# Designing a minibinder against Ceraceosorus prefoldin subunit 6

The site on prefoldin subunit 6 (KE2 family) from Ceraceosorus poses a mixed chemical problem. Its helices set acidic and basic side chains among hydrophobic ones, while a neighbouring strand offers backbone groups for hydrogen bonding. A binder must fit both surfaces and compensate for the water it displaces from their polar groups. All structures and binding effects described here are computed, and none is measured.

Target sequence: MSKAAAAAAAASASTASSSSHMQQLERSLQKSSVEFQNLQAELEKAVDTRQTLAGQLNENESVLKEFDALPNKGAGAKVYKAMGPVLLQQDPAEAKSNVQKRIDFIQGDIRRAEMLLKELSEKGEKKKEELVRLQSQLQAAATGGPGEGADVEADGAGGI

Starting design, an 84-residue minibinder: MNYNVFKVEVGNFLIIMMVPDDASPETKEKIRDFLKSIKKYFEENPDVKVTIESIASFMRIFKIALAKNGLVPEIEIIVIERPQ

Each trial makes one or more swaps in the template, meaning the best design so far, and is judged against it.

## The acidic rim and the strand pairing

Trial 1 combines N2H, in the binder's opening loop, with E9H in strand 1, and is predicted to improve binding. H2 keeps the asparagine's hydrogen bond to target D109, adds one to Q56 and reaches L53 and I106. At binder position 9, a glutamate close to target E66 gives way to a histidine that only grazes it, plausibly relieving repulsion. Both swaps enter the template.

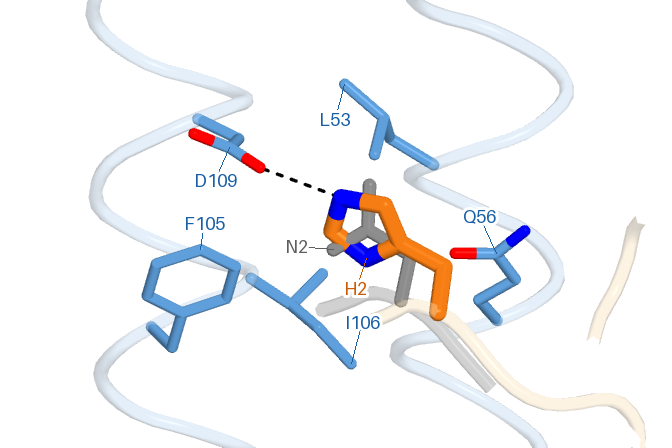
N2H beside target L53, Q56, F105, I106 and D109, with the old side chain gray, the new one orange and target residues blue. Each close-up shows one of several predicted models, with close polar atoms joined by dashes; some don't hold up in repeat predictions, and the text doesn't count them.

Trial 2 places E76P in strand 3, and predicted affinity is lower. The glutamate forms salt bridges with target K81 and R102, whereas proline hardly reaches R102. Losing this charge pairing is a likely cause, although proline also suits strands poorly. E76 stays.

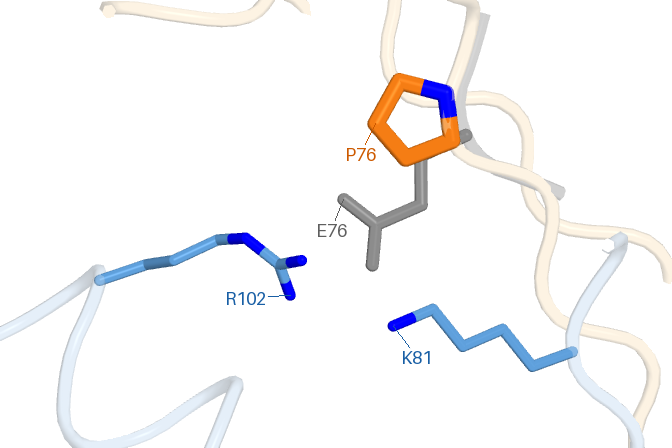
E76P with target K81 and R102.

Trial 3, K63Q in helix 2, leaves predicted binding about the same. Both side chains hydrogen-bond to the backbone of target G84, suggesting that a neutral donor serves as well as a charged one. The template keeps lysine.

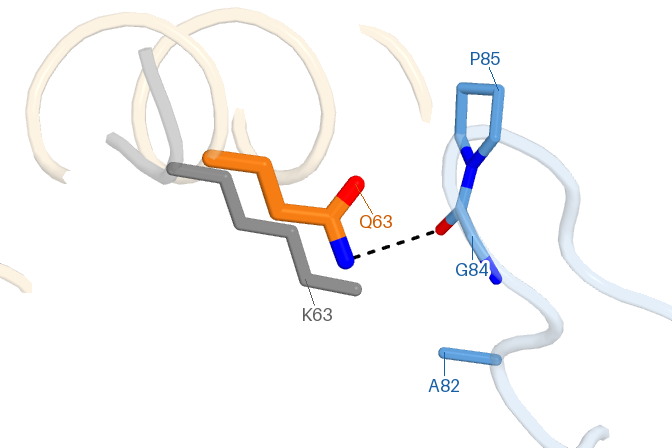
K63Q near target A82, G84 and P85.

In trial 4, the strand 3 swaps I77T, I80Q and E81R are together expected to hurt. In the template, binder residues 77, 79 and 81 pair through their backbones with target A82, Y80 and K78, while I80 lies against target F67 and L70. Now binder residues 78 and 80 pair with target Y80 and K78 instead, and that hydrophobic contact disappears. The strand appears to have slipped out of register, though no single swap can be blamed. None is kept.

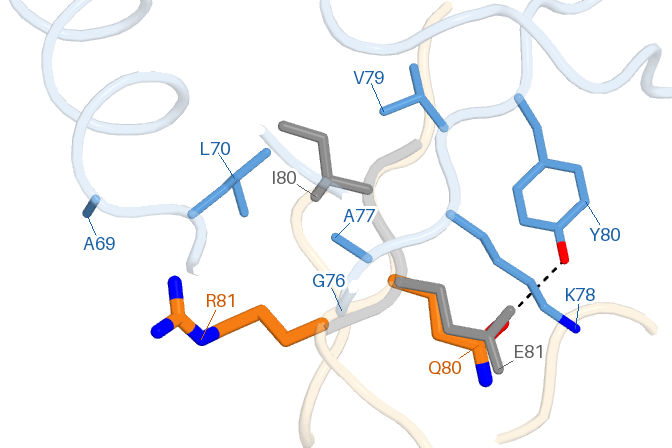
E81R and I80Q among target A69, L70, G76, A77, K78, V79 and Y80.

Trial 5 makes the loop reversal H2N, with no real change in predicted affinity. Asparagine retains the hydrogen bond to target Q56 but gives up the histidine's contacts with L53, I106 and D109. Since these seem dispensable, the gain in trial 1 probably owes more to E9H. H2 remains.

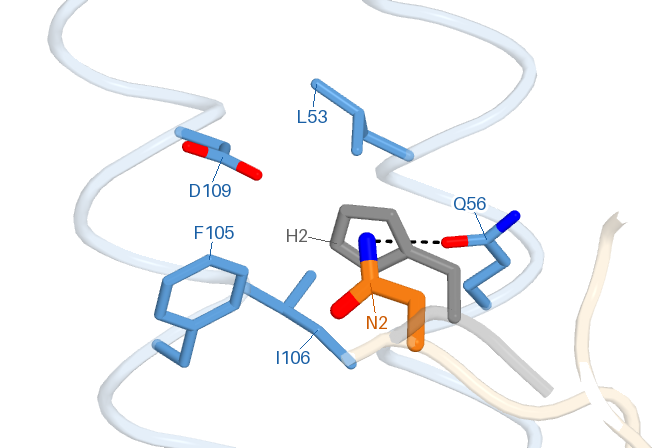
H2N beside target L53, Q56, F105, I106 and D109.

Trial 6 joins Y3A in strand 1 to I77L and E81D in strand 3, and the design is predicted to bind worse. Alanine loses the tyrosine's contact with target R102. Binder L77 preserves the backbone pairing and also reaches target L87, while D81 stays paired with target K78 but loses the hydrogen bond to target Y80. Either shortened side chain could be responsible, and the template stands.

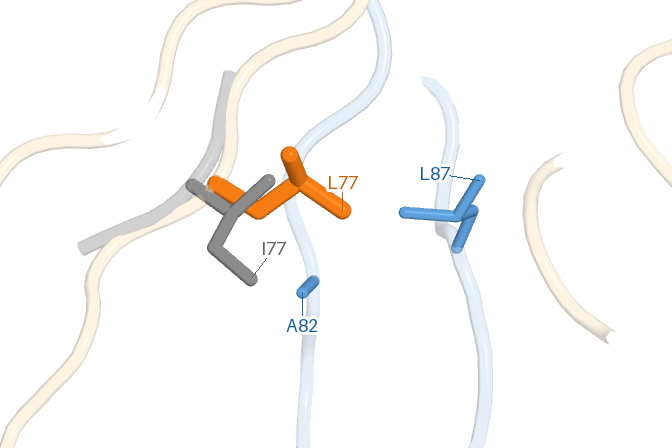
I77L with target A82 and L87.

## The terminal loop and the helical face

Trial 7, P83S in the binder's terminal loop, is level with the template by the score. Proline rests against target P71, G76 and A77, whereas serine hydrogen-bonds to the G76 backbone. The two kinds of contact seem interchangeable here, and proline is retained.

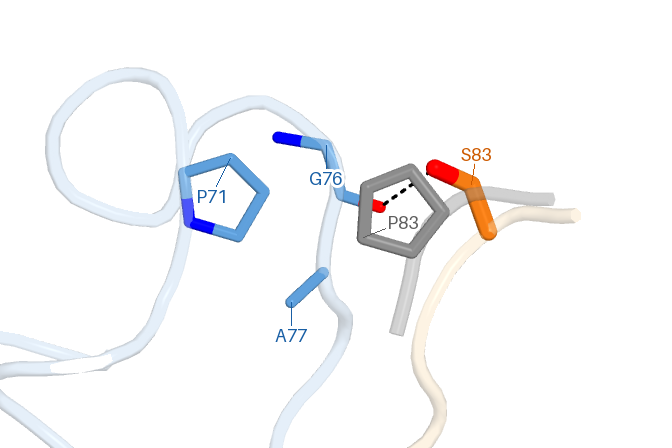
P83S near target P71, G76 and A77.

Trial 8 introduces L14Y in strand 2 and is expected neither to help nor to hurt. Tyrosine leans on target E66 as leucine does, so a larger residue evidently fits. The salt bridge from binder K7 to E66 disappears without a net penalty. L14 stays.

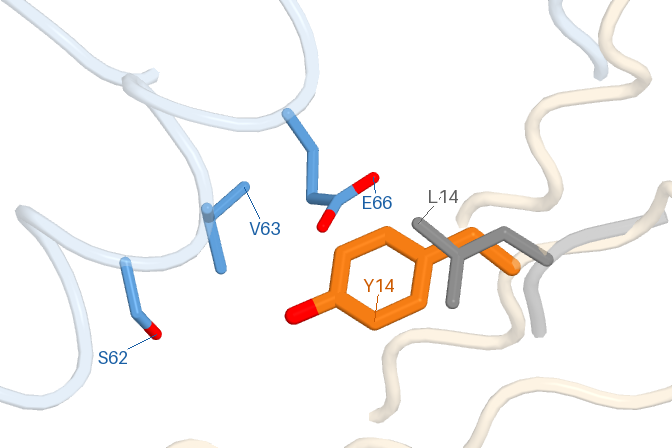
L14Y facing target S62, V63 and E66.

Trial 9 brings together V5T and K7M in strand 1 and I52P in helix 2, and predicted affinity is higher. T5 keeps the backbone hydrogen bond to target E59 but loses contact with V63. M7 exchanges the E66 salt bridge for contact with target S62 and V63. P52 still meets target Y80 but leaves L87, which binder I55 now touches, and binder R60 gains a hydrogen bond to the backbone of target P85. Covering V63 with methionine may be worth more than an exposed ion pair, but the credit cannot be divided. All three swaps are carried forward.

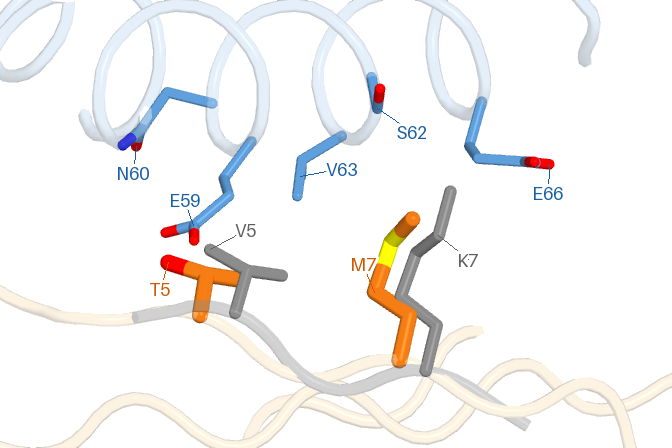
V5T and K7M along target E59, N60, S62, V63 and E66.

Trial 10 alters each strand, with Y3F, L14Y and I78A, and is predicted to impair binding severely. In the template, these positions lie respectively near target R102, against E66 and against K81. The variant yields no reliable model of the complex, so its contacts cannot be read. The earlier tolerance of L14Y points tentatively to the lost tyrosine hydroxyl or the truncated isoleucine. All are discarded.

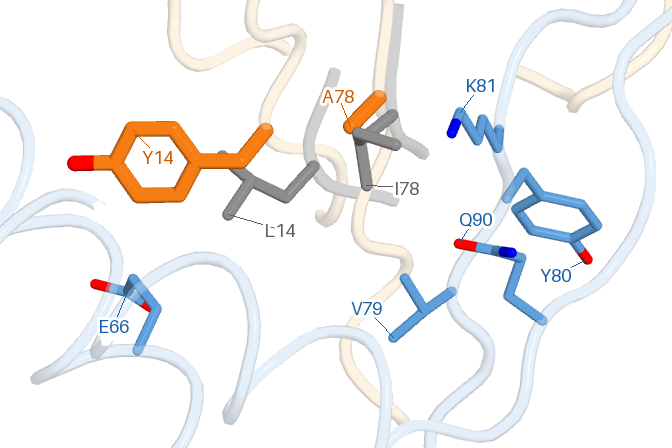
L14Y and I78A with target E66, V79, Y80, K81 and Q90.

Trial 11 pairs N4D with T5V in strand 1 and is inferior by the score. Valine reaches target N60 and V63, and aspartate gains a hydrogen bond to Q56 that asparagine lacks. However, D4 also brings negative charge close to target E59, and repulsion may outweigh the added contacts. Neither swap is adopted.

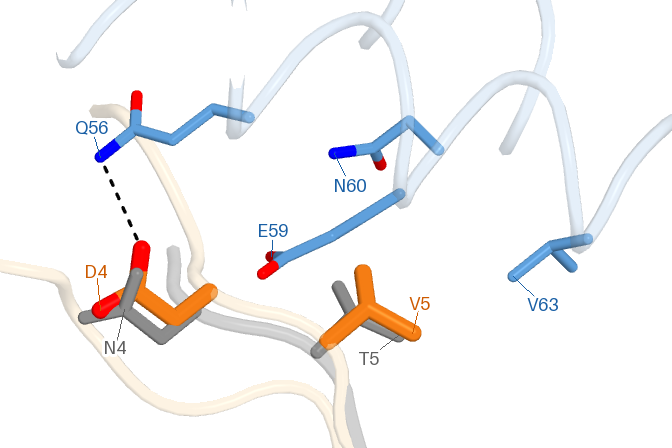
T5V and N4D near target Q56, E59, N60 and V63.

## The surfaces around target E66, L70 and R102

Trial 12 combines L14M in strand 2, E81D in strand 3 and R82Y in the following loop, and is predicted to bind much worse. M14 maintains contact with target E66. Y82, replacing a loosely engaged arginine, hydrogen-bonds to E66 and meets target L70 and K73. Meanwhile, D81 again loses the hydrogen bond to target Y80, and binder V79 and I80 lose side-chain contact with target Y80 and L70, respectively. The new contacts may come at the paired strand's expense, and the template is unchanged.

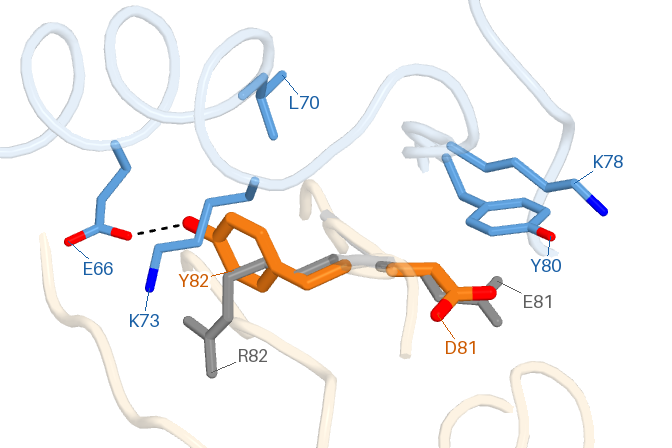
E81D and R82Y among target E66, L70, K73, K78 and Y80.

Trial 13 makes the single swap Y3L in strand 1, and predicted affinity is far lower. Tyrosine only brushes target Q56, E59 and R102, while leucine sits against R102, and binder H2 loses its hydrogen bond to Q56. These contacts do not explain so large a drop. Y3 stays, and may help shape the binder itself.

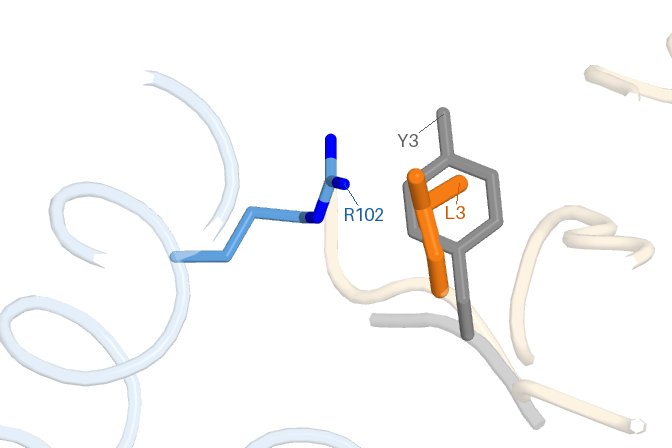
Y3L with target R102.

In trial 14, L14N in strand 2 and I80S in strand 3 are expected to hurt. Asparagine largely withdraws from target E66, and serine keeps the isoleucine's contact with F67 but not with L70. Both swaps replace hydrophobic residues with smaller polar ones, probably leaving this surface less well covered. Neither is retained.

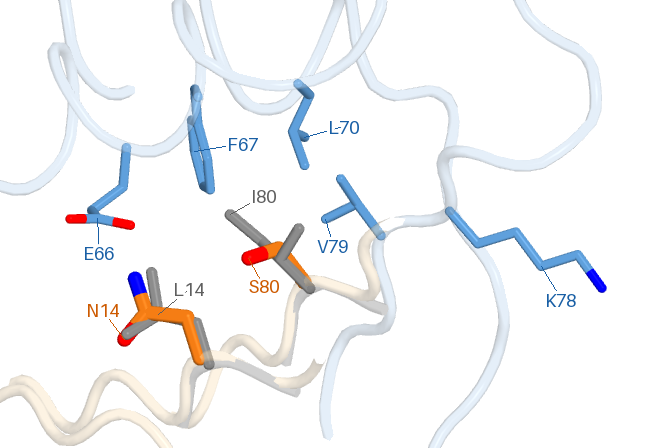
I80S and L14N near target E66, F67, L70, K78 and V79.

Trial 15, with M7L in strand 1 and L14H in strand 2, is markedly inferior by the score. Binder L7 contacts target E66 in place of S62 and V63, while H14 stays against E66 and adds a hydrogen bond to it. Branched leucine may be unable to follow methionine's path, although histidine could share the blame. The template keeps M7 and L14.

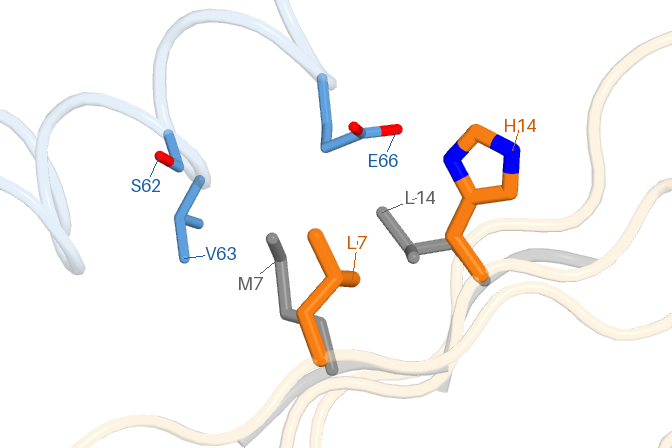
M7L and L14H facing target S62, V63 and E66.

Trial 16 makes I80Y alone in strand 3 and is predicted to impair binding greatly. The tyrosine hydrogen-bonds to the backbone of target E66 and contacts L70 and A77, but loses the isoleucine's contact with F67. Binder H2 and M7 also lose contacts, suggesting that the bulky ring shifts the binder. Isoleucine remains.

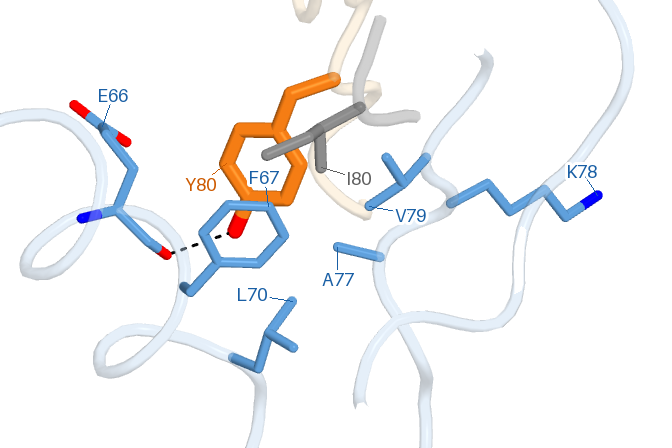
I80Y among target E66, F67, L70, A77, K78 and V79.

## Between the target's helices and along its strands

Trial 17 places M18W in strand 2, and the design is predicted to bind better. Methionine contacts target R102, whereas tryptophan extends that contact to V63 and V99 and hydrogen-bonds to N60. The indole seems well suited to this space, offering a broad nonpolar face with a donor at its edge. Although binder H2 loses its hydrogen bond to target Q56, W18 joins the template.

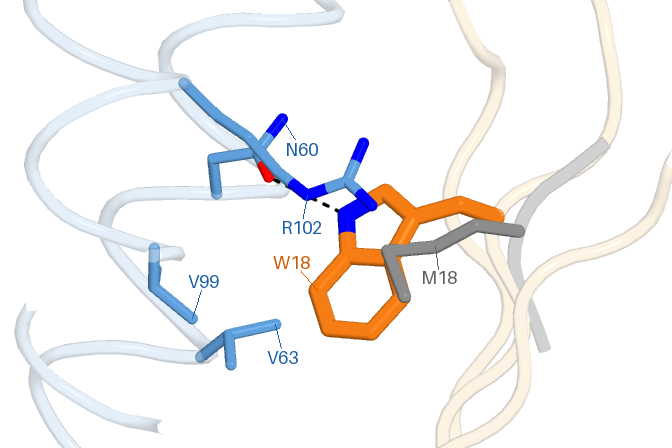
M18W with target N60, V63, V99 and R102.

Trial 18 combines H2N in the opening loop with I78V and V79W in strand 3, and predicted affinity is lower. N2 loses the histidine's contacts with target L53, F105 and D109, while position 78 remains peripheral. W79 keeps its backbone pairing with target Y80 and adds contact with A82, but binder W18 leaves target V63 and binder R60 leaves target P85. As H2N was neutral earlier, crowding by the new tryptophan is a plausible but unisolated cause. None is kept.

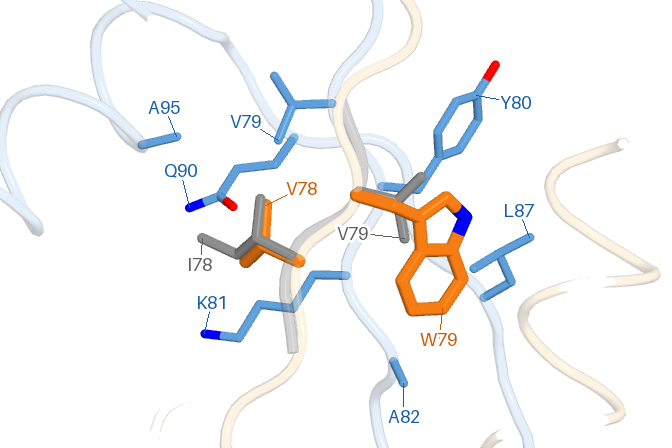
V79W and I78V near target V79, Y80, K81, A82, L87, Q90 and A95.

## What the target asks of a binder

The best design is that of trial 17, carrying N2H, V5T, K7M, E9H, M18W and I52P. It is predicted to bind far better than the starting design, with a confidently modelled interface.

Final sequence: MHYNTFMVHVGNFLIIMWVPDDASPETKEKIRDFLKSIKKYFEENPDVKVTPESIASFMRIFKIALAKNGLVPEIEIIVIERPQ

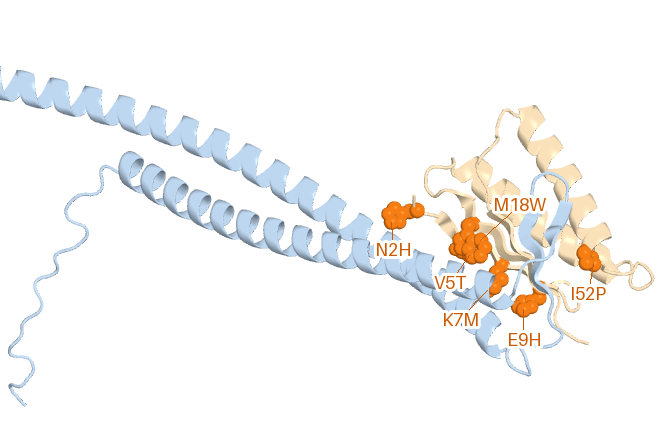
The whole final complex, with the target pale blue, the binder pale orange and side chains that differ from the start as orange spheres.

The predictions favor a binder strand held in register, with I77, V79 and E81 paired to target A82, Y80 and K78. Along that strand, they favor an acid at position 76 for target R102 and isoleucine at 80 for F67 and L70. Against the helices, the clearest gain comes from tryptophan at binder position 18, spanning target N60, V63, V99 and R102. Methionine at 7, a sizeable hydrophobic residue at 14 and glutamate at 81 also appear preferable, though the evidence comes from combined swaps. Tyrosine at 3 is favored despite its sparse contacts, while positions 2, 63 and 83 tolerate the alternatives tried.

The predictions argue against acids facing target E59 or E66, proline at binder position 76, and bulky rings at 80 and possibly 79. They also disfavor adding a hydrogen bond at the cost of a well-fitted hydrophobic contact.